Q: The target is a DUF3848 domain-containing protein from Eubacteriales.

Target sequence: MQPLERMTDKMRESEMNPYYRERKRELNHQLYERVQSELAVFYKEMLRRTPEEIYESAHEIVARYEIAAAFSGTDYSPASVRALLKSPNLLDDIYKEWQEHGSLPPGGLKELIEEFRKYMVKTEQILSGQER

Starting minibinder sequence: MTRKERLEMVLEELKRELKAATTTKEKLFADATMLVYELKLAVDAPGPLKRAEEVLAELLEVAKKYGVSEEVVKKIFEKYKPVMKAVKAREAAS

Co-folded model of the target and the binder:
């Protein structure tokens, strides 16, 4: 028996085992909870505004709630989750991206977030030196 | 998840927030947001133009309830004018 060779096979199998899948689910839940926390901060900030400012912001409020809901039940890889979490305020970043485009792409909010995720993954790879 | 399904999740969350609201600003936040939200659902689903028009009228009533000026309401109405045109076009095509 070749113990080192079996250890290498076990390391490759880690992505298929129940521990990897549970960790992936937990990280996606943490991402969702992070965005929910950002939404709660936005809510509290909005309540500091005047009634007219709150009324005027209703469309933005709905859009931000919709963005937060888009992270429910996602299945991103652990690396993708970590890349997204590098944003200091993911809710703001996605909302601003949406407003800069003026409308959602054909794939909707999912597609918009996917493009942002790709950007964050690329940026993470550069910062970590993984492009070697 | 479809955009309609996501908007429905948001509606349920806003209903819970309205139920928990205790201050005037919390109630305004929930009322105005739910009505804009129903408008977005009406645009994304087959539905009568009449419901979208009812929601816009309710937005005016919410503005009166919370002391929002008519100038602000008119700005919001103009913002939704293209949405209402799209709803009318969809209804005429069905």
């Amino acid at each position: 028996m070749q113990p080192l060779e079996r250890m290498t096979d076990k390391m490759r199998e880690s992505e298929m085992n129940p521990y990897y899948r549970e960790r992936k689910r937990e990280l996606n839940h943490q991402l969702y909870e992070r965005v929910q926390s950002e939404l709660a901060v936005f809510y509290k900030e909005m309540l500091r505004r005047t009634p007219e400012e709150i009324y005027e912001s209703a469309h933005e409020i709905v859009a931000r709630y919709e963005i937060a809901a888009a992270f429910s039940g996602t299945d991103y890889s652990p690396a993708s989750v970590r890349a997204l979490l590098k944003s200091p305020n993911l809710l703001d970043d996605i909302y601003k991206e949406w407003q800069e485009h003026g409308s959602l792409p054909p794939g909707g909010l999912k597609e918009l977030i996917e493009e942002f995720r790709k950007y964050m993954v690329k940026t993470e790879q550069i910062l970590s030196g993984q492009e070697r | 998840m479809t955009r309609k399904e996501r908007l429905e999740m948001v509606l349920e969350e806003l209903k819970r927030e309205l139920k928990a609201a205790t201050t005037t600003k919390e109630k305004l936040f929930a009322d105005a947001t739910m009505l804009v939200y129903e408008l977005k659902l009406a645009v994304d689903a087959p539905g009568p133009l009449k419901r979208a028009e009812e929601v816009l009228a309710e937005l005016l009533e919410v503005a009166k309830k919370y002391g929002v000026s008519e100038e602000v309401v008119k700005k919001i109405f103009e913002k939704y004018k293209p949405v209402m045109k799209a709803v009318k076009a969809r209804e005429a095509a069905s």

A: All structures and outcomes here are computed predictions, not measurements.

Q: What does K25E, in the binder's second helix, do?

A: It is predicted to destabilize the complex relative to the parent, the best design so far. Binder K25 rests against target L47 and I54 and hydrogen-bonds to the backbone of target R49. The mutant has no reliable modelled pose, but a glutamate side chain cannot donate that hydrogen bond, which may explain the loss.

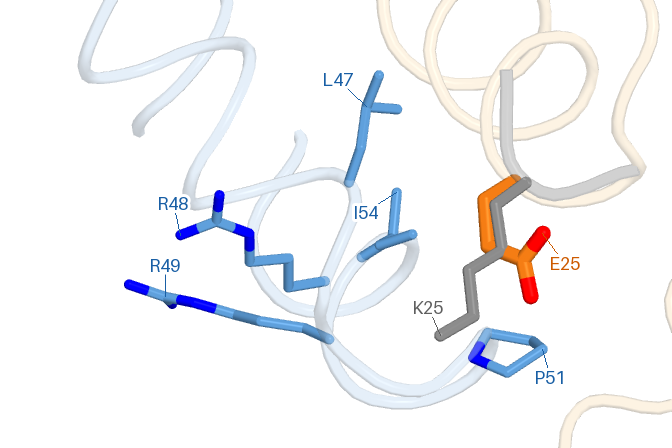
K25E near target L47, R48, R49, P51 and I54, with the old side chain in gray, the new one in orange and target residues in blue. Only one of the repeated predictions is pictured each time, with dashes for its possible hydrogen bonds; some don't hold up in repeat predictions, and the text doesn't count them.

Q: And A63I, in the third helix?

A: That is expected to hurt. In the parent, binder A63 sits against target Y55. The new design cannot be placed with confidence, so it is only an inference that bulky, branched isoleucine crowds the tyrosine ring.

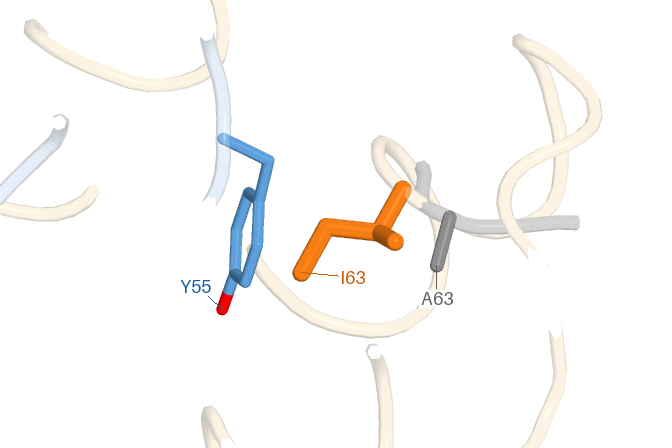
A63I beside target Y55.

Q: How does K25V fare?

A: It is predicted to diminish binding sharply, and no dependable pose emerges. Valine has neither lysine's reach toward target L47 nor an amine to offer the backbone of target R49, and both probably matter.

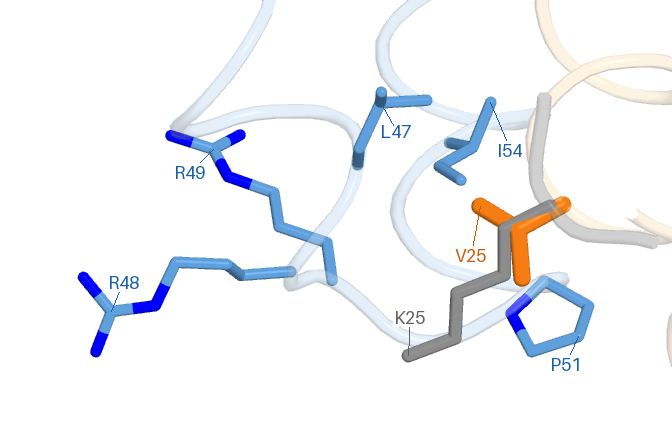
K25V with target L47, R48, R49, P51 and I54.

Q: What about the slightly larger side chain of K25I?

A: The predicted effect is strongly negative too. The bound arrangement is uncertain, but the result suggests that extra hydrocarbon cannot replace lysine's combination of a flexible stem and a charged, hydrogen-bonding tip.

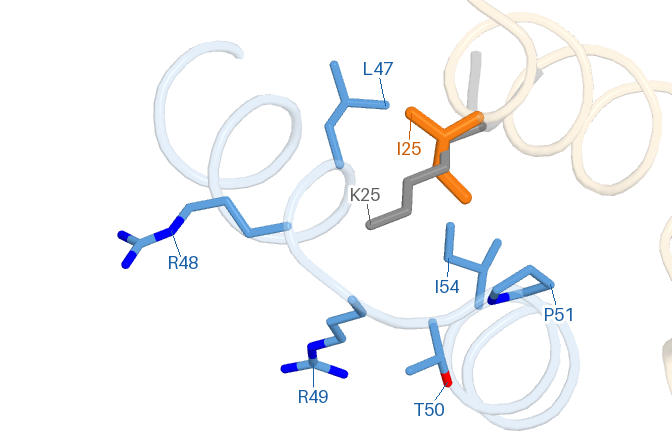
K25I with target L47, R49, P51 and I54 among the residues shown.

Q: Further along the second helix, what happens with V36H?

A: Predicted binding is about the same, so the parent stays. Binder V36 touches target A58, H59 and V62, whereas histidine keeps only A58. Binder K25 gains a hydrogen bond to the backbone of target L47, while binder R3 and R6 lose packing against target E66, and R3 also leaves target L104. The position seems to tolerate a larger, more polar residue.

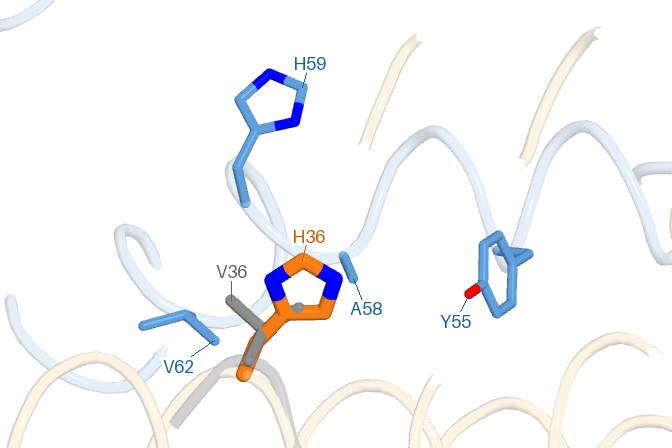
V36H facing target Y55, A58, H59 and V62.

Q: What is the prediction for L59V, in the third helix?

A: It is expected to reduce affinity. Binder L59 hydrogen-bonds through its backbone to target Y55. Valine has the same backbone atoms, so that contact alone does not explain the result, and the mutant's pose is unreliable. Valine's poorer fit in helices might disturb the local geometry.

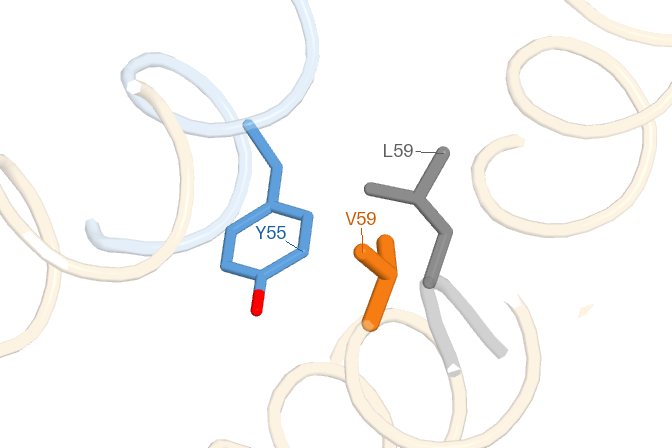
L59V next to target Y55.

Q: Suppose the binder takes an aromatic residue, with K25Y?

A: This design is predicted to destabilize the complex, and the starting sequence remains the parent. There is no trustworthy pose to inspect. Tyrosine can donate a hydrogen bond, but its rigid ring may be unable to follow lysine's path to the backbone of target R49.

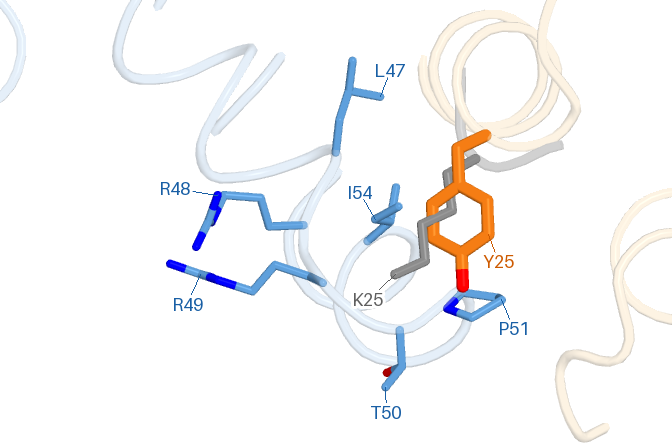
K25Y near target L47 through P51 and I54.

Q: What does E13M do in the first helix?

A: It is predicted to boost binding, and this design becomes the parent. Both glutamate and methionine lie against target Y65, but an uncharged, flexible side chain plausibly suits that aromatic surface better. Binder M9 also gains contact with target A69 and S72, and binder K25 adds a hydrogen bond to the backbone of target L47. Binder R3, meanwhile, loses its contacts with target E66 and L104, including the E66 salt bridge.

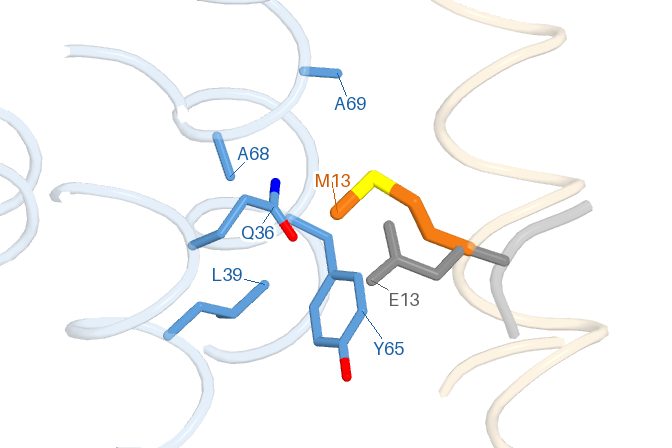
E13M among target Q36, L39, Y65, A68 and A69.

Q: With M13 in place, how does Y37K in the second helix compare?

A: The predicted effect is negative. Lysine touches target V62, as tyrosine does. Binder R3 regains its salt bridge to target E66 and binder R6 gains packing there, but binder T33 loses target V62. These mixed changes give no clear explanation.

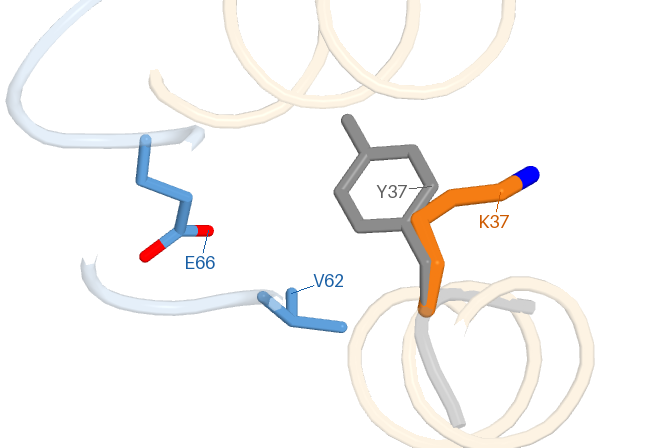
Y37K beside target V62 and E66.

Q: What does K25I do in this parent?

A: It is expected to reduce affinity here as well. Isoleucine contacts target P51 and I54, giving up lysine's packing against target L47 and its hydrogen bonds to the L47 and R49 backbone. Among other shifts, binder F29 trades target I54 for L47, and binder T33 loses target V62. The new nonpolar contacts apparently do not repay the lost hydrogen bonds.

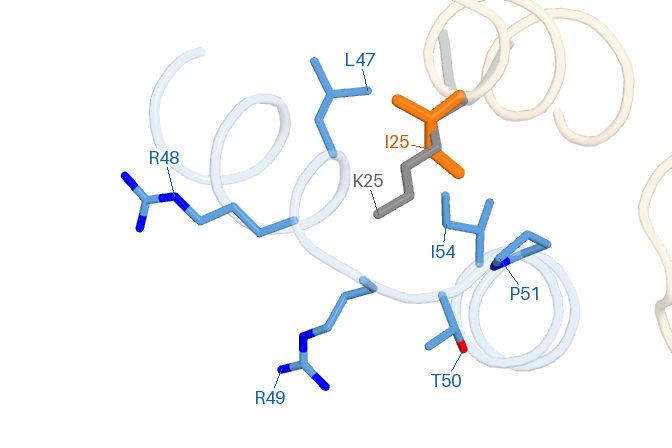
K25I near target L47 through P51 and I54.

Q: And K25Y in the same parent?

A: That is expected to hurt badly. No convincing pose is found, so tyrosine's contacts are unknown. As with the other replacements, the likely cost is losing an amine that can reach the target's backbone carbonyls.

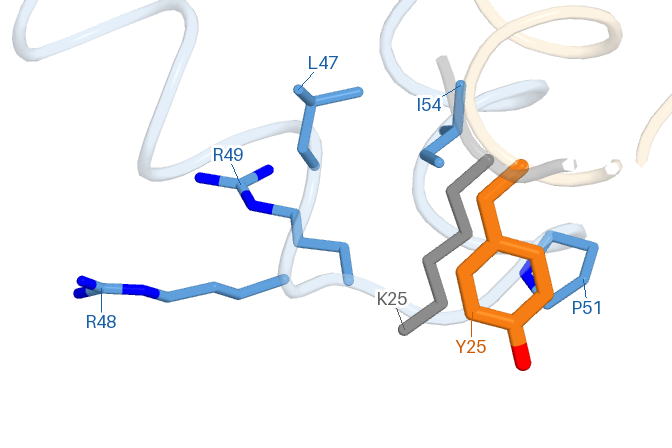
K25Y with target L47, R48, R49, P51 and I54.

Q: What about V68A, in the loop between the binder's third and fourth helices?

A: It is predicted to destabilize the complex severely. Binder V68 nestles against target E52 and Y55. The mutant's placement is uncertain, but trimming valine to a methyl group could leave a gap where the loop meets the target.

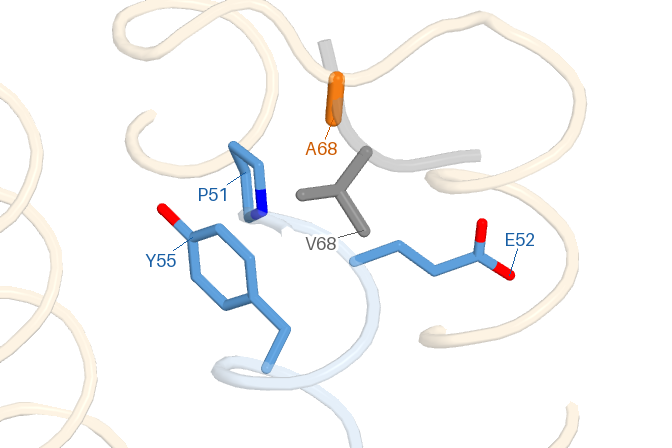
V68A beside target P51, E52 and Y55.

Q: Back in the second helix, how does E26I turn out?

A: The predicted effect is large and negative. Binder E26 leans on target L47, which might seem a good partner for isoleucine, yet the design yields no reliable pose. The parent's contact does not explain this, and a nonpolar neighbour is evidently no guarantee that a nonpolar mutation will suit.

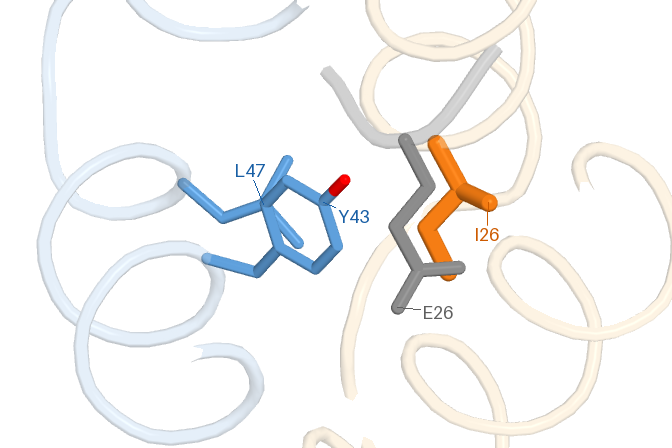
E26I near target Y43 and L47.

Q: What comes of Y80F, in the fourth helix?

A: Affinity is expected to stay much the same, and the mutation is not kept. Binder Y80 touches target H59 in this parent, while phenylalanine makes no consistent contact with the target. Neither the hydroxyl nor that contact appears to contribute much.

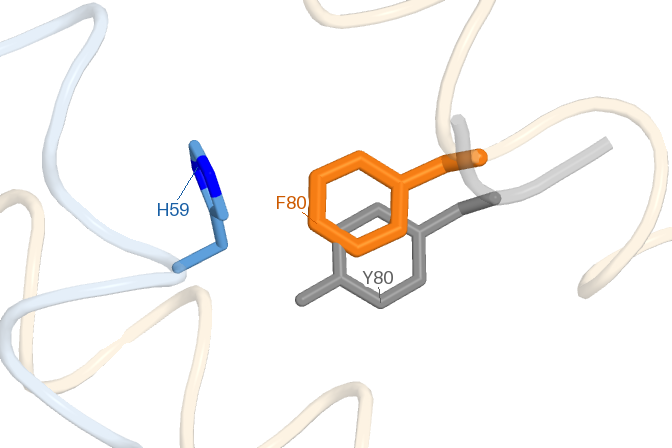
Y80F next to target H59.

Q: And L60K, in the third helix?

A: It is predicted to boost binding greatly, so the new parent carries E13M and L60K. Both leucine and lysine only graze target Y55. Binder L28 and V72 lose contact with that tyrosine, and binder Y80 with target H59, so the contacts do not account for the gain. Lysine might suit a partly exposed site, or complement the charge of target E52 and E56 from a distance, but both ideas are conjecture.

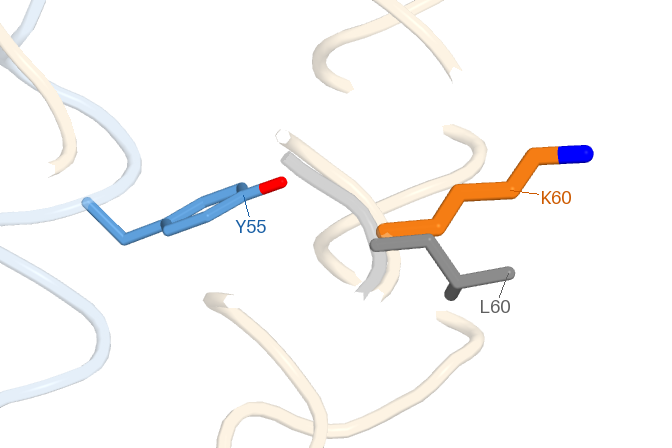
L60K near target Y55.

Q: How does Y37T compare with that parent?

A: It is expected to enhance affinity and is carried forward. Binder Y37 lies against target V62 and E66, whereas threonine hardly reaches V62. Around it, binder K40 gains contact with target V62, binder R3 forms a salt bridge with target E66, and binder F29 meets target L47. A small residue may let its neighbours settle against the target, which would also fit the poorer prediction for the long lysine in the earlier parent.

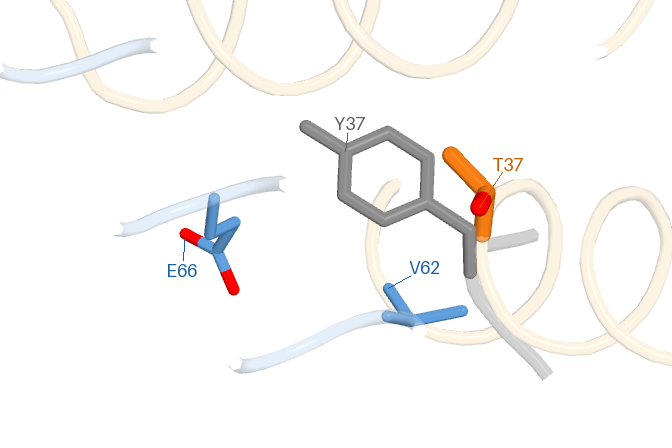
Y37T beside target V62 and E66.

Q: What does V72S do in the fourth helix?

A: The predicted effect is neutral, and the parent stays. Serine keeps valine's contact with target E56 and adds hydrogen bonds to target E52 and E56, while binder I76 gains target Y55. Such bonds may merely replace ones these polar groups would make with water.

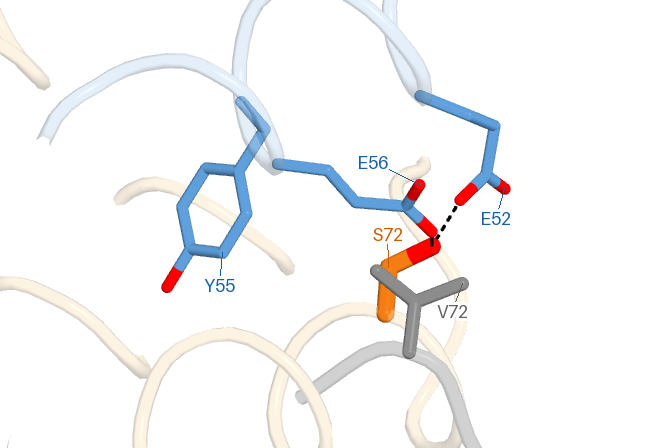
V72S with target E52, Y55 and E56.

Q: What about G67R, in the loop before that helix?

A: It is expected neither to help nor to hurt, so glycine is retained. Either residue only brushes target E52. Arginine forms no salt bridge there, suggesting that it stays too far from the acid to be useful.

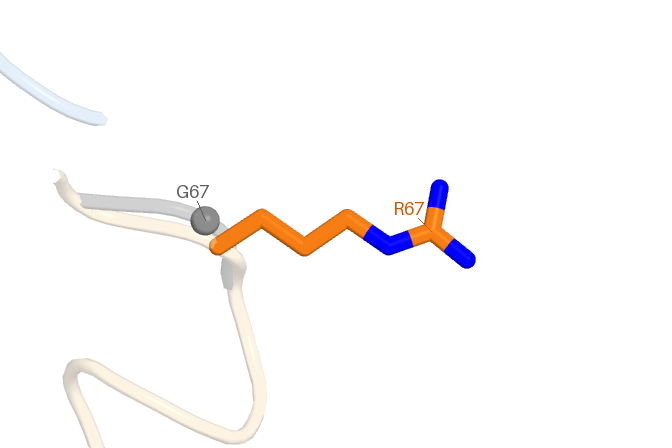
G67R, with no target residue close enough to be drawn.

Q: And I76L, in the fourth helix?

A: Predicted stability is essentially unchanged, and the parent is kept. Isoleucine contacts target E56, while leucine turns to target Y55. Binder V72 gains packing against target E52 and Y55, but binder S69 loses its backbone hydrogen bond to target E52. Salt bridges from binder K40 to target E66 and from binder K75 to target E56 also disappear. The gains and losses may roughly cancel.

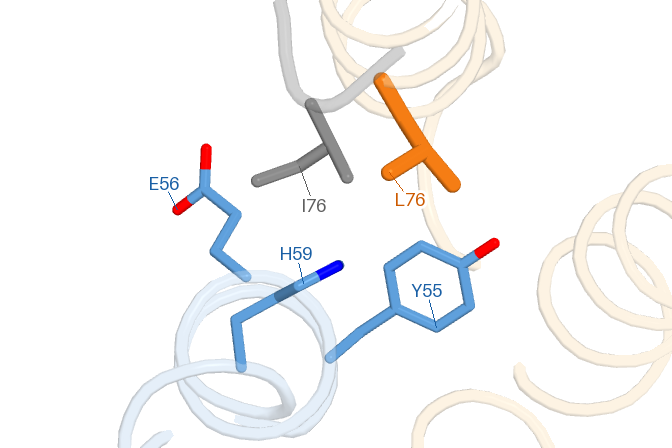
I76L facing target Y55, E56 and H59.

Q: Which design comes out best overall?

A: The one combining E13M, Y37T and L60K. It is predicted to bind far better than the starting design, and its interface is modelled with confidence.

Its sequence is: MTRKERLEMVLEMLKRELKAATTTKEKLFADATMLVTELKLAVDAPGPLKRAEEVLAELKEVAKKYGVSEEVVKKIFEKYKPVMKAVKAREAAS

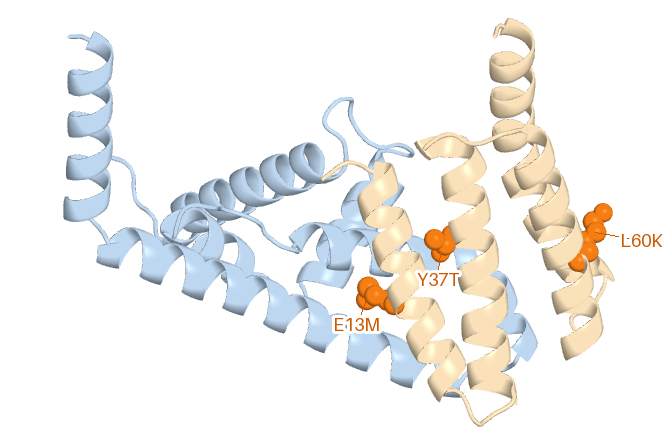
The whole final complex, with the target in pale blue, the binder in pale orange and the side chains of E13M, Y37T and L60K as orange spheres.

Q: What does this target want from a binder?

A: The predictions favor nonpolar cover for target Y65, supplied by binder V10, M13, L14 and F29, with a hydrogen bond from binder E17. The F29 ring also spans target Y43, M46, L47, I54 and I61, while binder T33 and V36 cover target A58 and V62. Basic side chains meet the target's acids: binder R3, R6 and K40 pair with target E66, and binder K75 with target E56. Most of these roles rest on modelled contacts alone.

The mutations give more direct support for lysine at binder position 25, where it reaches the backbone of target L47 and R49, along with methionine at 13 and glutamate at 26. Around target Y55, the predictions favor keeping binder L59, a small residue at 63 and valine's bulk at 68. They also prefer lysine at binder position 60 and threonine at 37, although neither makes much contact.

They argue against acidic, branched or aromatic replacements for binder K25, and against isoleucine at 26 or 63, lysine at 37, valine at 59 and alanine at 68. Binder positions 36, 67, 72, 76 and 80 tolerate the mutations tried, but even added hydrogen bonds or charge there bring no predicted gain.